User: A target isoleucine, on a strand flanked by helices, makes a backbone hydrogen bond with a nanobody's CDR3. The target is an archaeal adenylate kinase.

Target: MIVVMGLPGAGKTTVLQGAMAGASGWKILNYGDLMFEIAKGEGLVSDRDEMRKLPVKQQKRVQDEVGDKLAGMKGRIILDTHCSVHTPTGYMPGLPFDQLRKLDIDYLVFVSAPAKDIVGRRKRDATRKRDSISIEEIESDSRVNISYLCAYSALSGATASIIMNADGKLEEAVGKLREIIKKVEEA

Starting nanobody: QVQLQESGGGLVQAGSSLRLACAATGSDIKIENAGWYRQAPGKQRGMVAIILSDGDTNYADSVKGRFTISRDNAKNTVYLQMNSLKPEDTATYYCHAIIRMIEDGIIVYAFYWGQGTQVTVSS

The predicted pose of the binder on its target:
């Protein structure tokens, strides 16, 4: 399993699509999609906005079911998830330990970019109007997310890699992720 | 079973137009992101155009202003309109797509290649 995380606006989806052009047999799972589809299938929610309203007990139960489904999956898996969740009262892990310990992770990947490049991308993207355009906030979020990445690496034993997708450097970023994919294919 | 099928290739003279199509077939599937790639003999396969699920597009510099990627979600089909064709556009053109499907009640995304369609542009 490869876990792929990143800052909003770092271009994770574009880097992943380019890297997958040279690969076969990989399945991509989005953690939020898994949470939603399980909750919807059990009648707990009818749309994605209702996921925020789930009682803590029900949310934890759905997380446990997602973790168990992921643990039961075999073959070449890319898990697309948040490295952390920034709330008004602090940061929460995107991969809580109870879920992290269920997964057989080969690599942890964090797609980032220089804060200046992220600001420029967020300003041009109408779908990201709610995201921060402060360089200081982006750099602070980056430091916290990299700290979570290092904790996940230490707890799981998986190799952690940071891919910088700077403006004009997409081919280099794609090449780095493609190399990781090939190493997992060869194992 | 998911498959991508390219069509619309052929032999044309320089300055001509062609329209490629890539149709996705399978049960309960949708195209998320798709792209066209091309490979000339002795060359590496390179990106031509990409279209995202939100309709955002990206083009290789060599085709900007001449090629247009588009999609028809109702038909699960992606198109490449190729105008003002040049001999250097001669290649096998491949569709590459992220397909959203349902497996055991969950959403799964996977990448698929088409078999390729030949485009030959004579001077």
């Amino acid at each position: 399993m490869i876990v792929v995380m990143g800052l909003p606006g770092a271009g994770k989806t574009t880097v992943l699509q380019g890297a997958m052009a040279g690969a076969s047999g990989w399945k991509i799972l989005n953690y939020g999609d898994l949470m939603f589809e399980i909750a919807k299938g059990e009648g707990l929610v009818s749309d994605r906005d209702e996921m925020r309203k789930l009682p803590v007990k029900q949310q934890k139960r759905v997380q446990d079911e997602v973790g168990d489904k992921l643990a039961g999956m075999k073959g070449r898996i890319i898990l697309d998830t948040h490295c952390s969740v920034h709330t008004p009262t602090g940061y929460m892990p995107g991969l809580p330990f109870d879920q992290l310990r269920k997964l057989d992770i080969d690599y942890l990947v964090f797609v980032s970019a220089p804060a200046k490049d992220i600001v420029g991308r967020r300003k041009r993207d109408a779908t990201r109007k709610r995201d921060s355009i402060s360089i200081e906030e982006i750099e602070s979020d980056s430091r916290v997310n990299i700290s979570y990445l290092c904790a996940y690496s230490a707890l799981s034993g998986a190799t952690a890699s940071i891919i910088m997708n700077a403006d004009g450097k997409l081919e280099e970023a794609v090449g780095k992720l493609r190399e990781i994919i090939k190493k997992v294919e060869e194992a | 079973q998911v498959q991508l099928q390219e069509s619309g290739g052929g032999l044309v003279q320089a300055g001509s137009s062609l329209r490629l199509a890539c149709a996705a077939t399978g049960s309960d599937i949708k195209i998320e992101n798709a792209g066209w790639y091309r490979q000339a003999p002795g060359k590496q396969r390179g990106m031509v155009a990409i279209i995202l699920s939100d309709g955002d597009t990206n083009y290789a510099d060599s085709v900007k202003g001449r090629f247009t990627i588009s999609r028809d979600n109702a038909k699960n089909t992606v198109y490449l309109q190729m105008n003002s064709l040049k001999p250097e556009d001669t290649a096998t053109y491949y569709c590459h797509a992220i397909i959203r499907m349902i497996e055991d009640g969950i959403i799964v995304y996977a990448f698929y290649w088409g078999q390729g369609t030949q485009v030959t542009v004579s001077s």

Reply: That is the target's Ile28, numbering each chain sequentially rather than by an antibody scheme. Every structure and outcome here is computed, with no measured affinity behind it.

User: Would aspartate in place of the binder's Gly105, with valine in place of Tyr109, help or hurt?

Reply: Hurt, by prediction. Gly105 grazes the target's Glu37, while Tyr109 supplies that backbone bond, packs against Ile28 and hydrogen-bonds to Asp33. The mutant has no reliable pose, and either swap could be responsible.

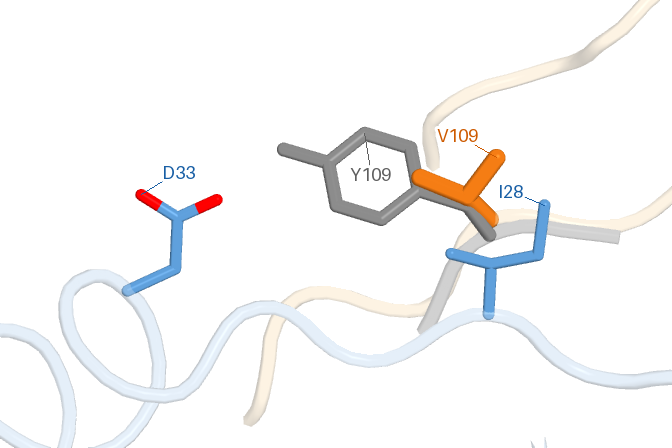
Valine in place of Tyr109 near Ile28 and Asp33, with the old side chain gray, the new orange and target residues blue. Here and below, any dashes link polar atoms that lie close in one sampled model; the description keeps to bonds found in a majority of the models.

User: Which way does affinity move with just leucine in place of Tyr109?

Reply: Predicted affinity stays about level. Leucine cannot make a side-chain hydrogen bond to Asp33 but might still cover Ile28, though its pose is uncertain. The starting design remains the running best.

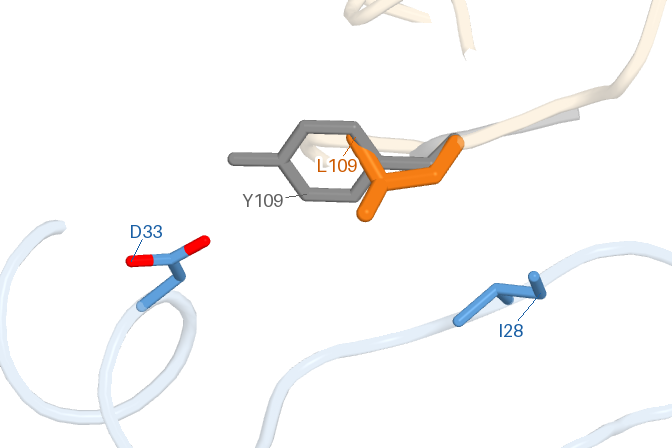
Leucine in place of Tyr109, near the target's Ile28 and Asp33.

User: Weaker or stronger with aspartate in place of Ile50?

Reply: Weaker, as modelled. This CDR2 isoleucine rests against the target's helical Gln17. A shorter, charged side chain probably packs poorly there, though no dependable pose emerges.

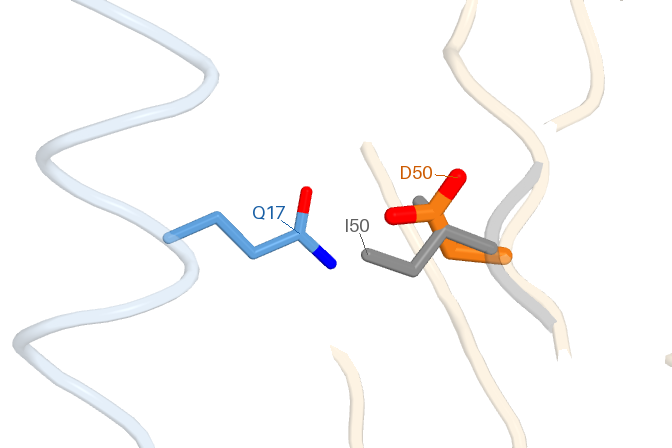
Aspartate in place of Ile50, overlaid on the earlier pose beside the target's Gln17.

User: Does tyrosine in place of His96 help or hurt?

Reply: It is predicted to hurt. His96, at the base of CDR3, sits against the target's Ala21. The larger ring may crowd that helix, but its placement is unresolved.

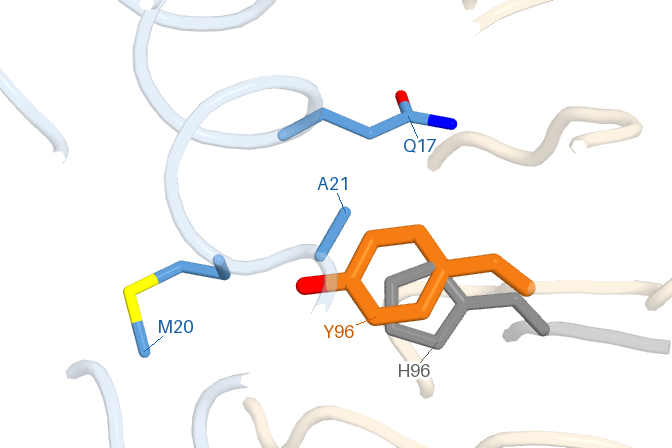
Tyrosine in place of His96, near the target's Gln17, Met20 and Ala21.

User: Where does affinity go with asparagine in place of Arg100?

Reply: Downward, computationally. This CDR3 arginine only brushes the target's Glu37, and the mutant cannot be placed confidently. Losing a positive charge near that acid may matter.

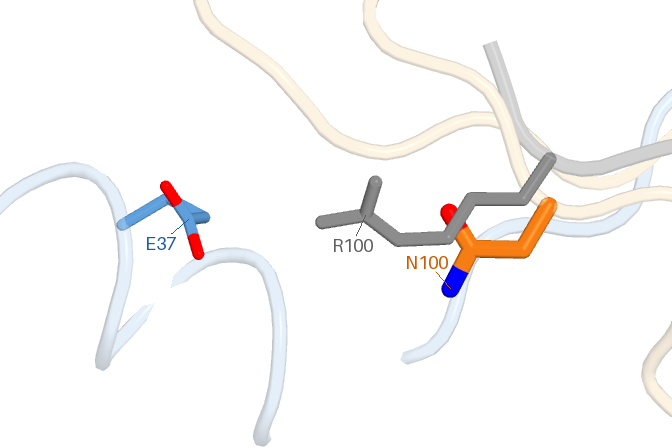
Asparagine in place of Arg100, near the target's Glu37.

User: Weaker or stronger with tyrosine in place of Ile106 and lysine in place of Phe111?

Reply: Predicted weaker, without a trustworthy pose. In CDR3, Ile106 lies against the target's Leu34, Lys69 and Met73, and Phe111 against Gln17, Met20 and Ile28. Both patches are largely nonpolar, so added bulk at the first or charge at the second could be costly.

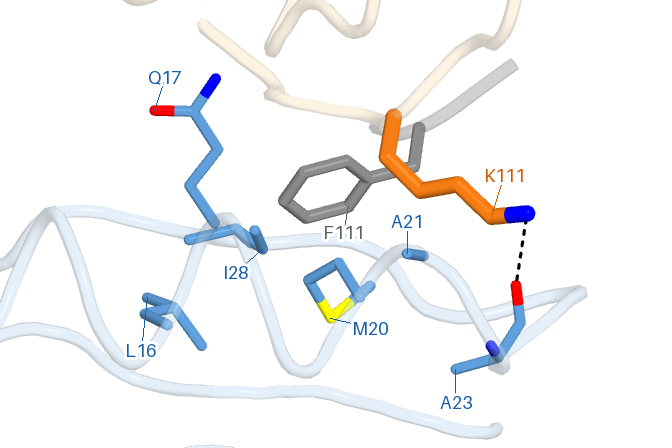
Lysine in place of Phe111, among target residues including Gln17, Met20 and Ile28.

User: Would threonine in place of Asn58, plus asparagine in place of Ala110, help or hurt?

Reply: Help, the prediction says. In CDR2, Asn58 has no stable contact, whereas threonine meets the target's Leu170, plausibly through its methyl group. In CDR3, Asn110 skims Trp26 as alanine does, and Lys27 too. The binder's His96 also gains Met20. Neither swap can take sole credit, and both enter the running best.

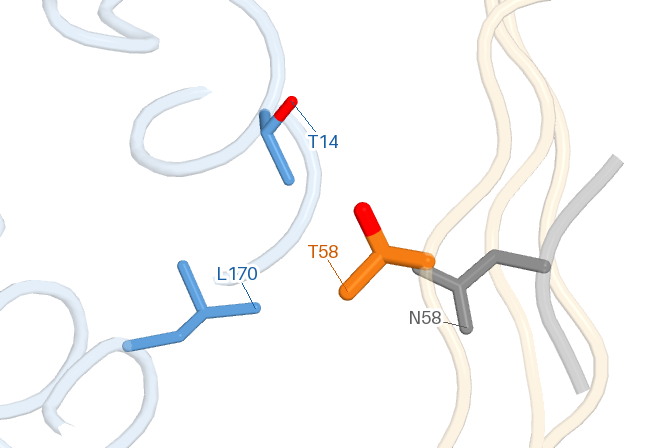
Threonine in place of Asn58, near the target's Thr14 and Leu170.

User: Which direction with leucine in place of Asn33 and arginine in place of Gly35?

Reply: Sharply downward in predicted affinity. In CDR1, Asn33 leans on the target's Gln17 and Gly35 just reaches it. Arginine may not fit a space left by glycine, but the pose is unreliable and leucine could contribute.

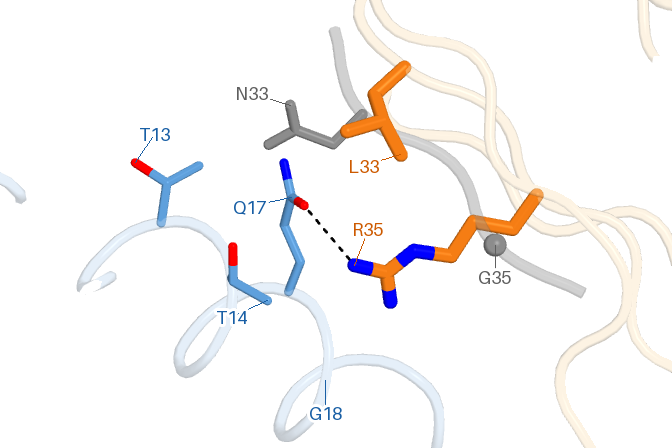
Leucine in place of Asn33 and arginine in place of Gly35, near the target's Thr13, Thr14, Gln17 and Gly18.

User: Weaker or stronger with glutamate in place of Asn33 and arginine in place of Glu103?

Reply: Much weaker, as computed, with no settled pose. Asn33's contact with Gln17 is at stake again, and CDR3's Glu103 forms a salt bridge with the target's Lys27. Arginine would make that attraction a repulsion, though the swaps cannot be separated.

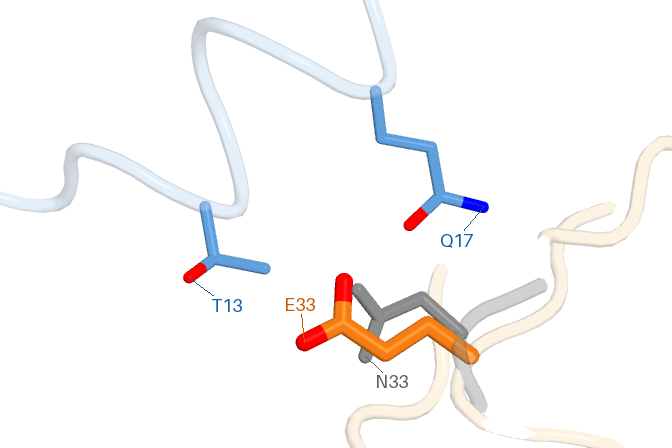
Glutamate in place of Asn33, near the target's Thr13 and Gln17.

User: Does lysine in place of Thr58 help or hurt?

Reply: It is expected to hurt. Lysine keeps threonine's contact with the target's Leu170 and adds Thr14, so lost contacts don't explain it. Perhaps a flexible, charged chain suits that leucine less.

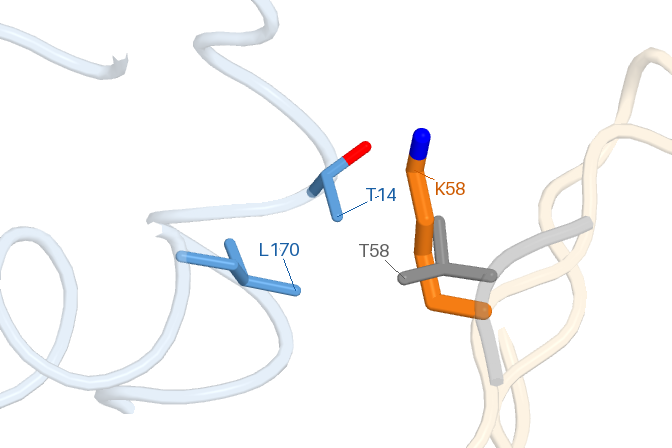
Lysine in place of Thr58, near the target's Thr14 and Leu170.

User: How does affinity move with phenylalanine in place of Tyr109?

Reply: Downward, by prediction, and the pose is doubtful. The ring that packs on Ile28 remains, minus the hydroxyl that presumably bonds to Asp33. Yet leucine also lacks it and roughly ties in the starting design, so the hydroxyl is an incomplete explanation.

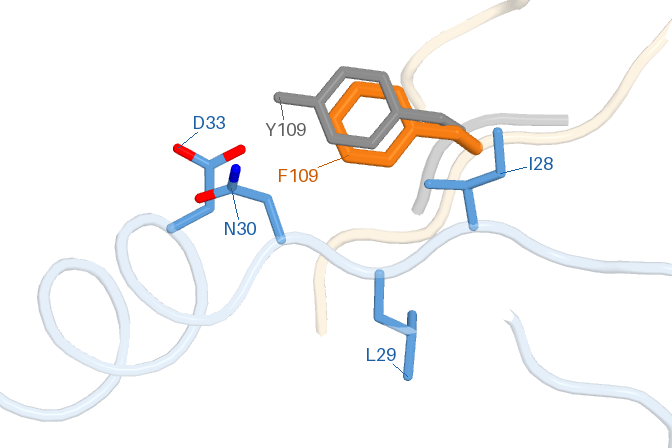
Phenylalanine in place of Tyr109, near the target's Ile28, Leu29, Asn30 and Asp33.

User: Weaker or stronger with leucine in place of Gly55?

Reply: Stronger, as modelled, and it joins the running best. Neither residue at this CDR2 position touches the target consistently, so contacts offer no explanation.

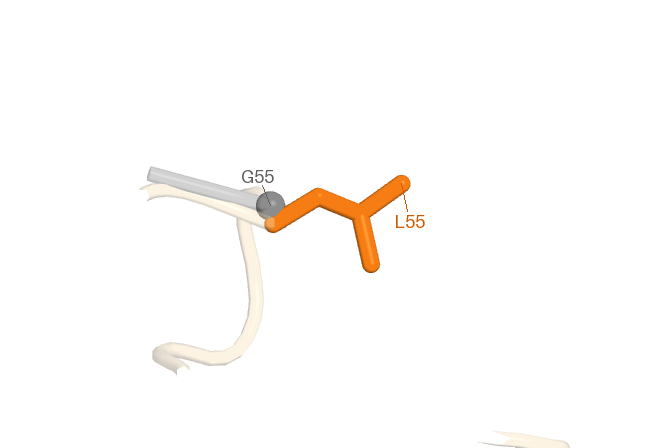
Leucine in place of Gly55, with no target residue close enough to draw.

User: Would aspartate in place of Ile106 help or hurt?

Reply: Hurt badly, the prediction says, leaving no convincing pose. Isoleucine covers the target's Leu34, Lys69 and Met73. Despite the lysine, this patch seems to favor a nonpolar partner, and burying a carboxylate is expensive.

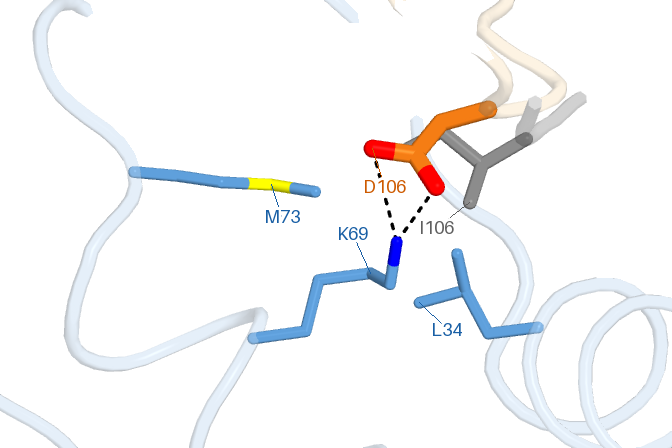
Aspartate in place of Ile106, near the target's Leu34, Lys69 and Met73.

User: Which way with histidine in place of Leu52 and isoleucine in place of Val108?

Reply: Steeply downward in computed affinity. Both positions keep their target partners: Thr13 for CDR2's 52, Lys27 and Leu29 for CDR3's 108. Elsewhere, the binder's Ile50 loses Gln17, His96 loses Met20 and Phe111 loses Trp26. Its Asn33 gains Thr13, and Asp54 bridges to Arg128 but nears the like-charged Asp125. This suggests an unfavorable shift of the whole binder, from either swap or both.

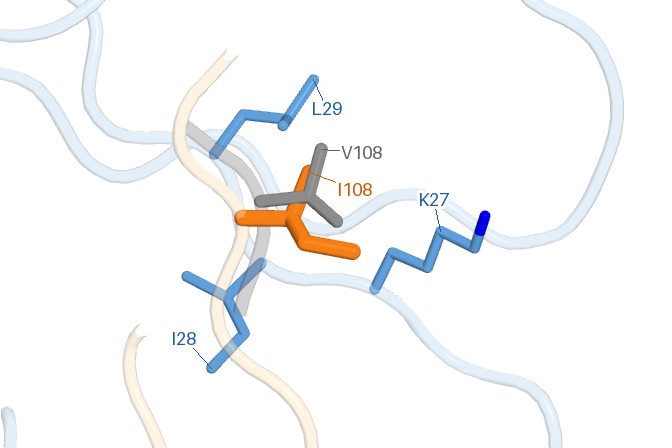
Isoleucine in place of Val108, near the target's Lys27, Ile28 and Leu29.

User: Weaker or stronger with leucine in place of Phe111?

Reply: Predicted much stronger, and it is kept. In the running best, phenylalanine touches the target's Met20, Ala23, Ser24 and Trp26, while leucine retains only Met20. However, the binder's Ile98 gains Met20 and Ile28, and Leu52 gains Thr14. The smaller, still nonpolar side chain may let its neighbors settle closer.

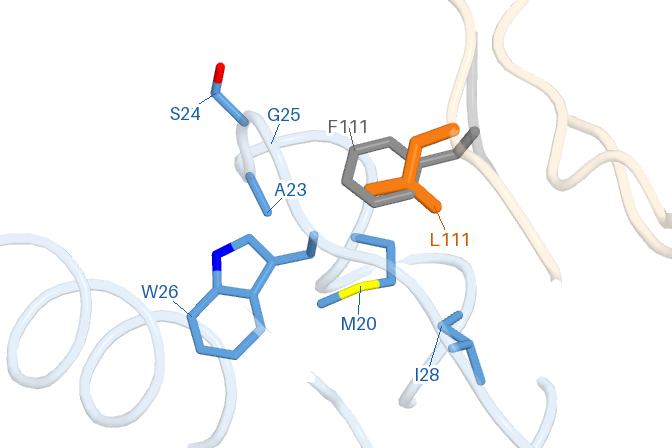
Leucine in place of Phe111, near target residues including Met20, Ala23, Trp26 and Ile28.

User: Which design is best overall, and what does this target want?

Reply: The one carrying Leu55, Thr58, Asn110 and Leu111, which has a confidently modelled interface and is predicted to bind far better than the start.

Final nanobody: QVQLQESGGGLVQAGSSLRLACAATGSDIKIENAGWYRQAPGKQRGMVAIILSDLDTTYADSVKGRFTISRDNAKNTVYLQMNSLKPEDTATYYCHAIIRMIEDGIIVYNLYWGQGTQVTVSS

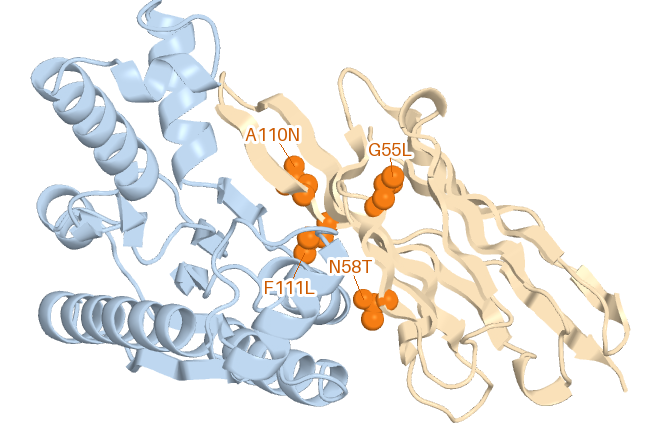
The final complex, with the target pale blue, the binder pale orange and changed side chains as orange spheres.

The predictions favor a CDR3 running along the target's strand, with Tyr109 bonded to Ile28 and Asp33, Val108 against Leu29, and acidic Glu103 and polar Asn110 engaging Lys27. They favor aliphatic side chains on the helices: Ile106 on Leu34, Ile50 on Gln17, and Ile98 and Leu111 around Met20. Compact Thr58 suits Leu170, His96 fits against Ala21, and Arg100 and Leu55 are worth keeping despite little or no contact.

They disfavor aspartate at binder positions 50 and 106, lysine at 58, tyrosine at 96 and phenylalanine at 109. Less certainly, since these come from paired swaps, they warn against enlarging Asn33 or Gly35 and reversing the charge facing Lys27.